The starting design is a nanobody that rests its CDR3 and a patch of framework against helices of its target, the Mu-like prophage protein gp16 from Rhodobacterales.

Target sequence, possibly a single domain: MTISTNQLKLLWTAKTKVRLKDDDFRVALIHLTGCTSTKELDTDGFDVMMGLMEWMGFNPVSAHGPNYGDRPGMASFRQIEFIRTLWHEYTGGKAGEDELNKWLLSKWKLSSLRFLRADKAGKVITALKVMKSRAA

Starting nanobody: QVQLVESGGGLVQPGGSLRLSCAASGFTFSSAQMNWYRQVPGQGLEWVTSIYPDGRIFYADSVKGRFTVSRDNPKSTVSLQMNSLKPEDTGVYYCMALIYRRRSKLHWGQGTQVTVSS

Numbering runs sequentially along each chain. The nanobody's CDR3 covers target L32, D44, V48, G51 and L52, while its framework meets target V27, H31, L52, W55 and M56. Binder Q33 and Y52 hydrogen-bond to target H31. All structures and binding changes here are predictions, not measurements.

Edits are always to the binder, and each variant is compared with the incumbent, the best design so far.

## Variant 1

Q: Does predicted binding get worse or better with Y100R?

A: Better, and this becomes the incumbent. In CDR3, Y100 hydrogen-bonds to the backbone of target L32 and packs against D44 and V48, whereas arginine only grazes the target. The pose shifts: binder K105 lets go of target D44, binder S104 hydrogen-bonds to it, and binder R103 forms a salt bridge with target D47. Extra positive charge plausibly suits this acidic patch.

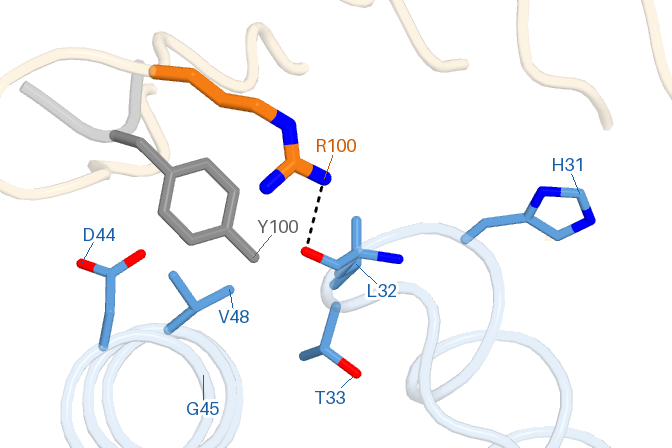
Y100R near target L32, D44 and V48, with the old side chain gray, the new one orange and target residues blue. These views use one predicted model apiece and draw its polar contacts as dashes; the discussion ignores those that don't recur across predictions.

## Variant 2

Q: Is the interaction likely to be reinforced by R100S/L106Y?

A: No, likely badly undermined. No reliable pose emerges. Binder L106 sits against target L32, V48 and L52, where tyrosine may be too bulky, though the serine could also be responsible.

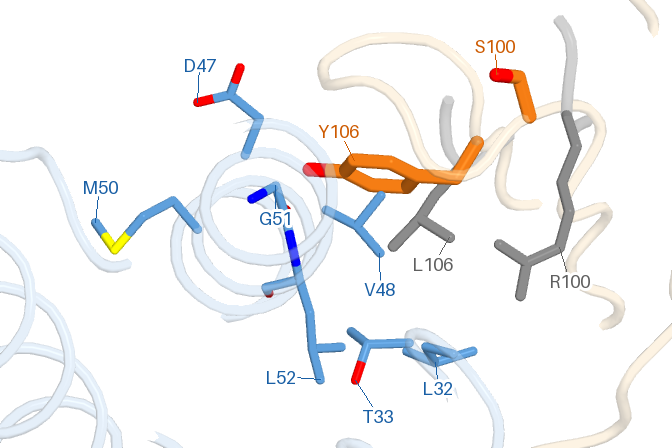
R100S/L106Y overlaid on the incumbent's pose, near target L32, V48 and L52.

## Variant 3

Q: Is Y52H/S104Y a stronger predicted binder than the incumbent, or a weaker one?

A: A much weaker one. In CDR2, histidine loses the tyrosine's hydrogen bond to target H31. Binder Y104 trades hydrogen bonds to target D44 for packing on D44 and V48. The pose also moves, parting binder L106 from target L32, and neither edit can be singled out.

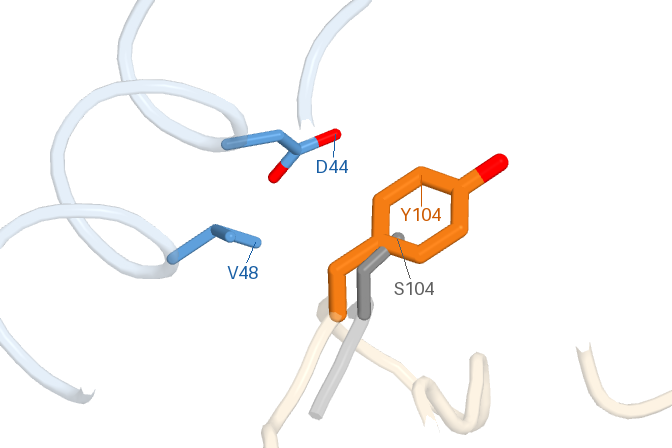
S104Y beside target D44 and V48.

## Variant 4

Q: Y52R/L98I would impair recognition of the target. True?

A: Not true; predicted recognition improves, and both edits are kept. Binder R52 gives up the hydrogen bond to target H31, but I98 in CDR3 extends its packing from target L32 to V48. In the shifted pose, framework Y37 reaches target L32, and binder K105 regains target D44 as binder R103 releases D47. Better hydrophobic packing may outweigh the lost polar contacts.

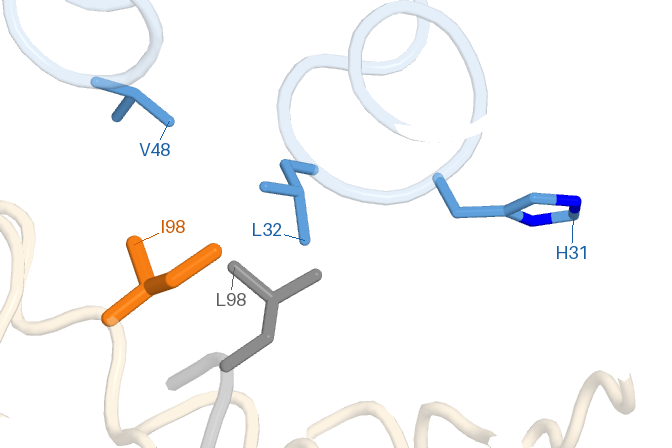
L98I among target H31, L32 and V48.

## Variant 5

Q: Does binding get worse or better with I98L/K105E?

A: Far worse, most likely. Binder L98 loses target V48, and E105 abandons the lysine's salt bridge to target D44. Binder Y37 also slips off target L32. Glutamate near the target's two aspartates is probably repelled, though the packing losses may matter too.

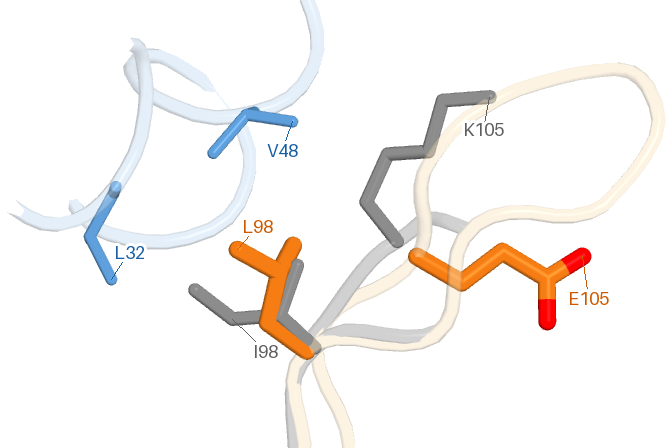
I98L/K105E near target L32 and V48, with the old binder overlaid on the new pose.

## Variant 6

Q: Is R100H/L106W likely to reinforce the interaction?

A: No, it likely undermines it severely, leaving the placement uncertain. In the incumbent, R100 hydrogen-bonds to the backbone of target L32, and L106 nestles against target V48, G51 and L52. Histidine may not reach that backbone, and tryptophan may overfill the leucine's site.

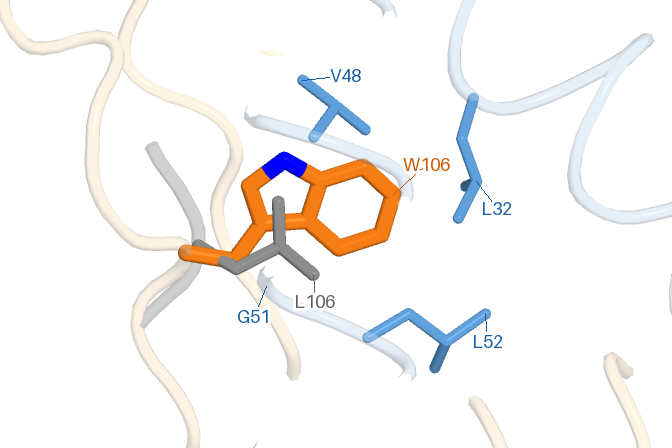
L106W overlaid on the incumbent's pose, near target V48, G51 and L52.

## Variant 7

Q: Which better describes N35L/I98Y, a stronger binder or a weaker one?

A: A far weaker one, by prediction, with no dependable pose. N35 in CDR1 only brushes target L32, while binder I98 packs against target L32 and V48. Enlarging both side chains could crowd this spot.

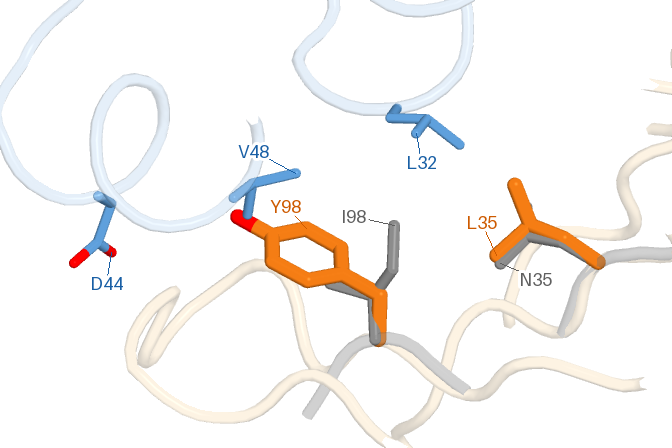
N35L/I98Y overlaid on the incumbent's pose, near target L32 and V48.

## Variant 8

Q: I98L/L106T would impair recognition. True?

A: True, predicted recognition falls sharply, and the binder finds no clear seat. Both original residues pack on target V48. Leucine at 98 has missed that contact before, and small, polar threonine probably covers the helix poorly.

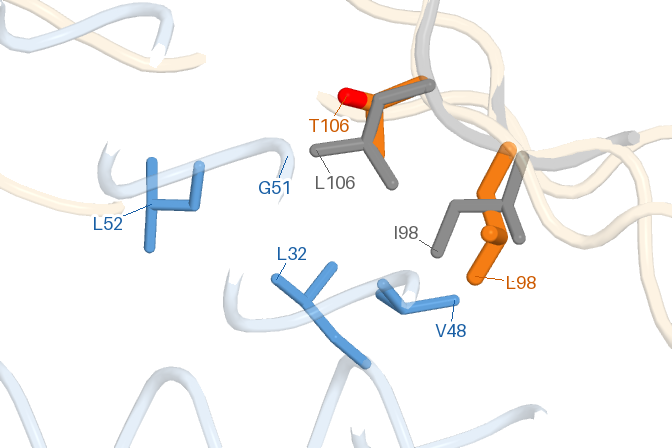
I98L/L106T near target L32, V48, G51 and L52.

## Variant 9

Q: Does binding get worse or better with R100K/R103K?

A: Most likely neither, so the incumbent stays. Binder K100 drops the hydrogen bond to target L32, and position 103 has no lasting contact before or after. Both edits preserve positive charge, which may matter more than that bond.

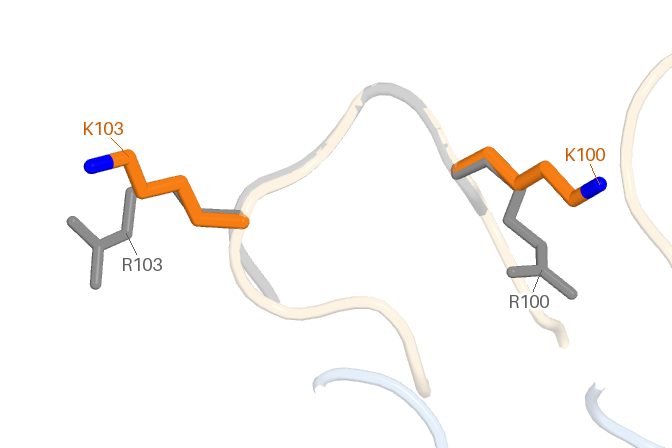
R100K/R103K with the old binder overlaid on the new pose and no target residue close enough to draw.

## Variant 10

Q: Is the interaction likely to be reinforced by L106F?

A: No, likely greatly undermined. This edit alone leaves no trustworthy pose. Target G51 has no side chain, so it presumably leaves a shallow hollow between V48 and L52 that takes leucine but not a rigid ring.

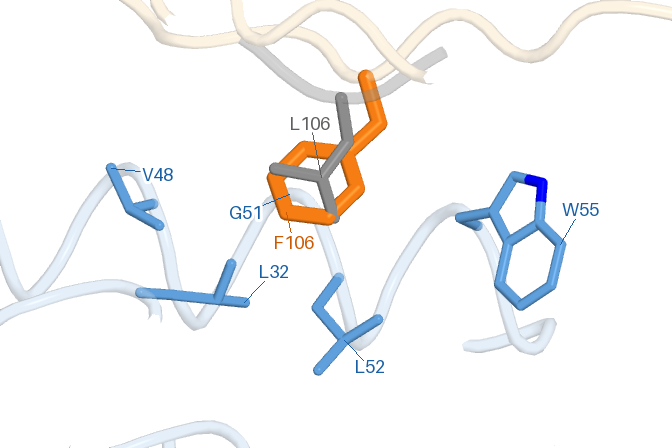
L106F near target V48, G51, L52 and W55.

## Variant 11

Q: Is R52K/L106Q expected to be a stronger binder or a weaker one?

A: A much weaker one. Binder position 52 stays marginal. Q106 hydrogen-bonds to the backbone of target V48 and L52, but packs only on G51. Binder R103 gains a salt bridge as K105 loses one. The new bonds probably cannot repay the lost hydrophobic contact.

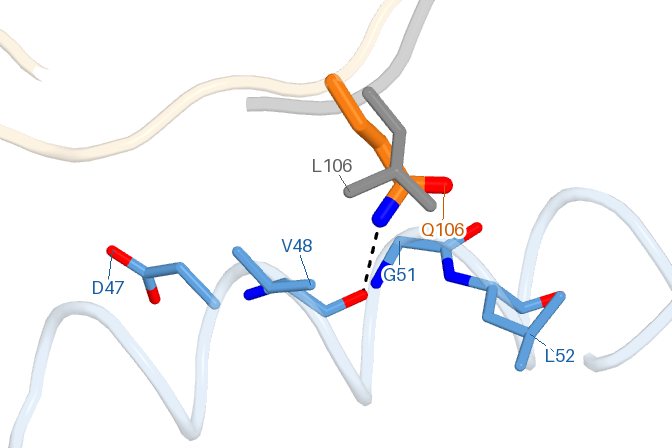
L106Q beside target V48, G51 and L52.

## Variant 12

Q: R101E/S104L would impair recognition. True?

A: Not true; recognition is predicted to improve, making this the incumbent. Neither original CDR3 residue holds a steady contact. Binder E101 still has none, but L104 packs against target D44 and V48. Binder R103 bridges to target D47, while binder K105 and R100 release target D44 and L32, respectively. The added packing is a plausible cause, though untested alone.

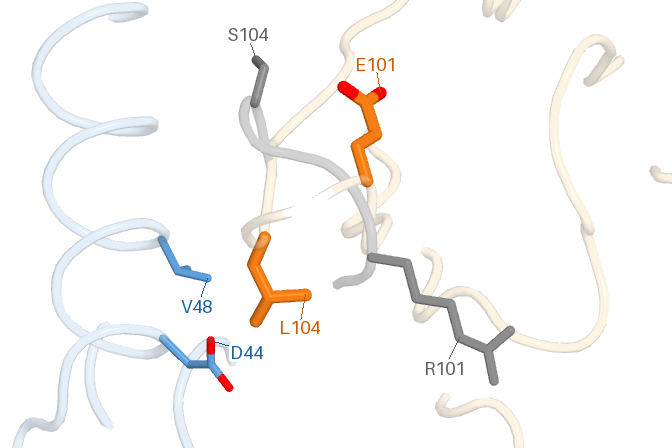
R101E/S104L near target D44 and V48, with the old binder overlaid on the new pose.

## Variant 13

Q: Does binding get worse or better with S50Q?

A: Far worse, most likely, and the docking becomes uncertain. S50 in CDR2 lies at the edge of contact with target H31 and L32, perhaps leaving no room for glutamine.

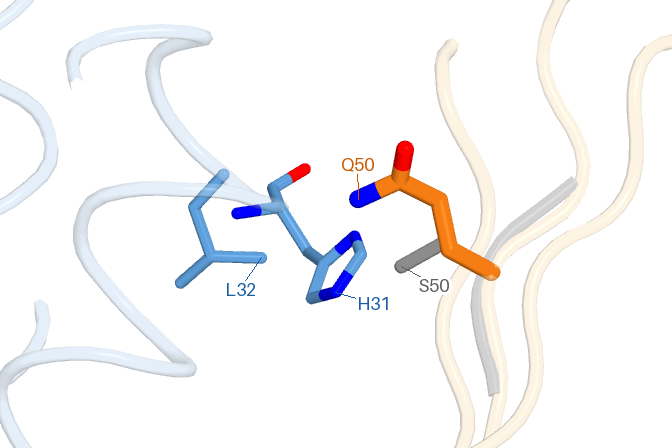
S50Q overlaid on the incumbent's pose, beside target H31 and L32.

## Variant 14

Q: Is L106I likely to reinforce the interaction?

A: No, it likely undermines it badly, with no convincing pose. Isoleucine matches leucine's size and hydrophobicity but branches nearer the backbone, suggesting that target V48, G51 and L52 select for shape.

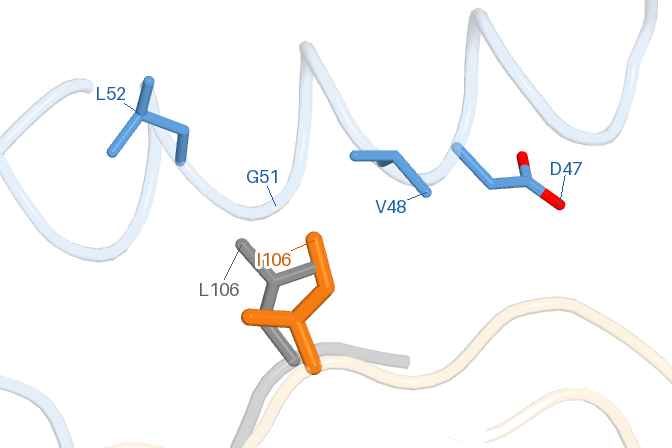
L106I overlaid on the incumbent's pose, near target V48, G51 and L52.

## Variant 15

Q: Which better describes S50T/R52W, a stronger binder or a weaker one?

A: Neither; predicted binding is equivalent, and the incumbent stands. Despite a shifted pose, binder T50 skims target H31 and L32 as serine does, and W52 only brushes target H31 through G34. Threonine seems small enough, and position 52 peripheral enough, to make little difference.

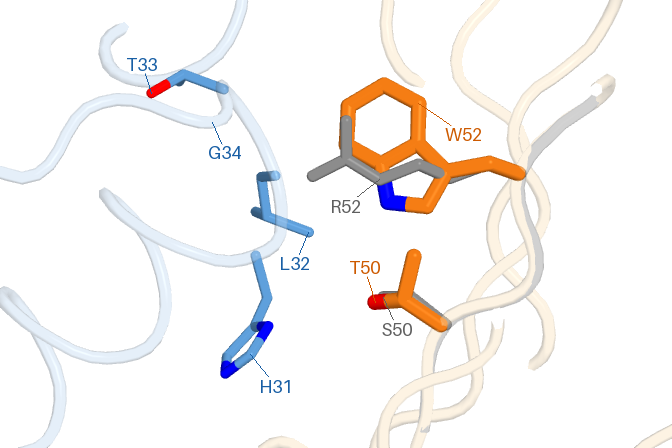
S50T/R52W near target H31 through G34, with the old binder overlaid on the new pose.

## Variant 16

Q: N35M/L106F would impair recognition. True?

A: True, heavily so in the prediction, and no firm pose appears. L106F is already damaging alone, and methionine at binder position 35, near target L32, does not rescue it.

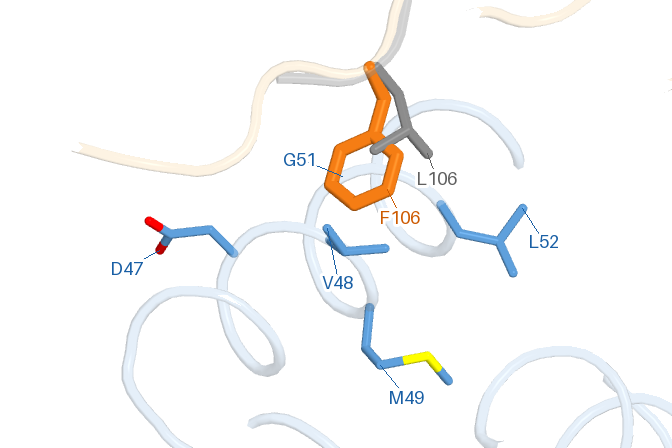
L106F overlaid on the incumbent's pose, near target V48, G51 and L52.

## Variant 17

Q: Does binding get worse or better with L104F/L106E?

A: Much worse, most likely, with the placement unresolved. Both binder leucines pack on target V48. Glutamate would put a charge against a hydrophobic surface, a plausible penalty, while the phenylalanine's share is unknown.

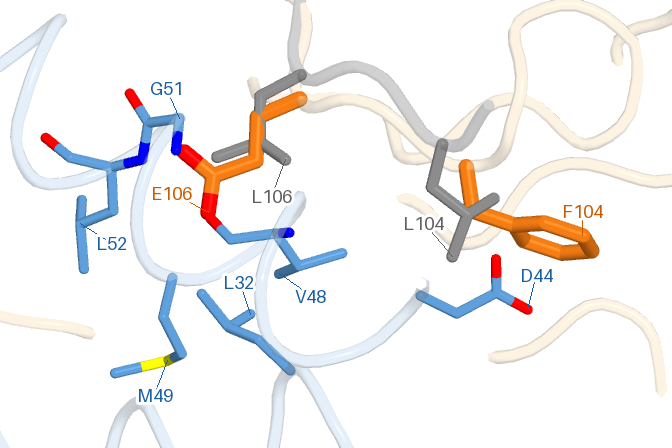
L104F/L106E overlaid on the incumbent's pose, near target D44, V48 and L52.

## Variant 18

Q: Is the interaction likely to be reinforced by L106V?

A: No, likely severely undermined, without a credible pose. Valine branches like isoleucine and is shorter, so it probably cannot span target V48, G51 and L52.

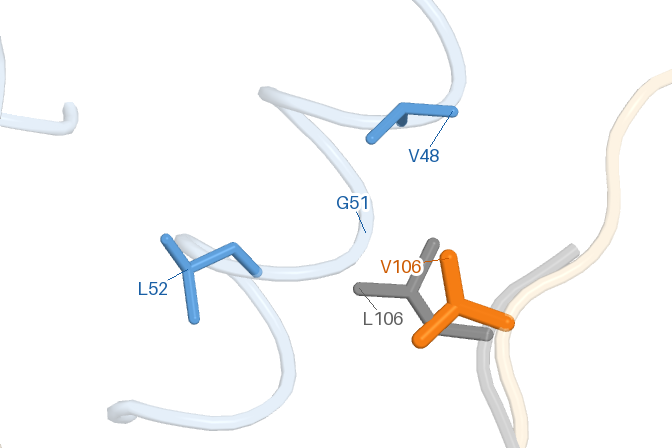
L106V overlaid on the incumbent's pose, beside target V48, G51 and L52.

## What the target wants

The best design carries Y52R/L98I/Y100R/R101E/S104L. Its modelled interface is confident, and its predicted binding is far better than at the start.

Final nanobody: QVQLVESGGGLVQPGGSLRLSCAASGFTFSSAQMNWYRQVPGQGLEWVTSIRPDGRIFYADSVKGRFTVSRDNPKSTVSLQMNSLKPEDTGVYYCMAIIRERRLKLHWGQGTQVTVSS

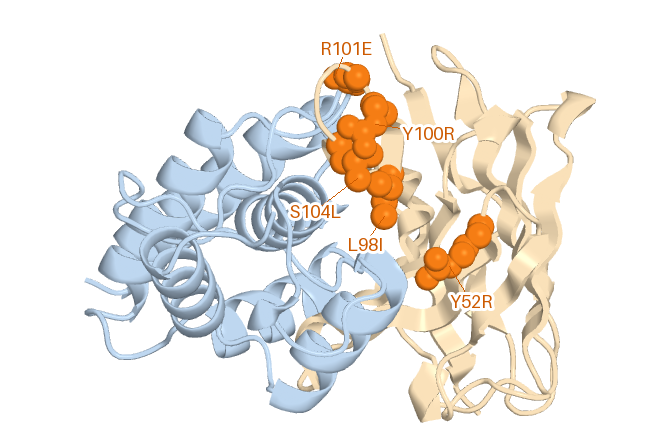
The final complex, with the target pale blue, the binder pale orange and side chains that differ from the start as orange spheres.

The predictions favor closely fitted aliphatic side chains around target V48: binder I98, L104 and especially L106. Every replacement tried at 106 fares far worse, including phenylalanine, isoleucine and valine on their own.

They also favor positive charge facing the target's aspartates. In the final model, binder R100 pairs with target D44 and binder R103 with target D47, although lysines appear tolerable in an earlier design.

The unedited supporting contacts are mostly hydrophobic. Binder L45, Y94 and W108 cover target W55, binder Y37 and M96 meet target L32, and binder W47, F58 and Q33 hold target H31.

Binder position 52 accepts arginine or tryptophan, but position 50 seems to need a small residue. The predictions argue against replacing L106 or placing glutamine at 50 and, less certainly because those edits come paired, against tyrosine at 98 or negative charge at 105.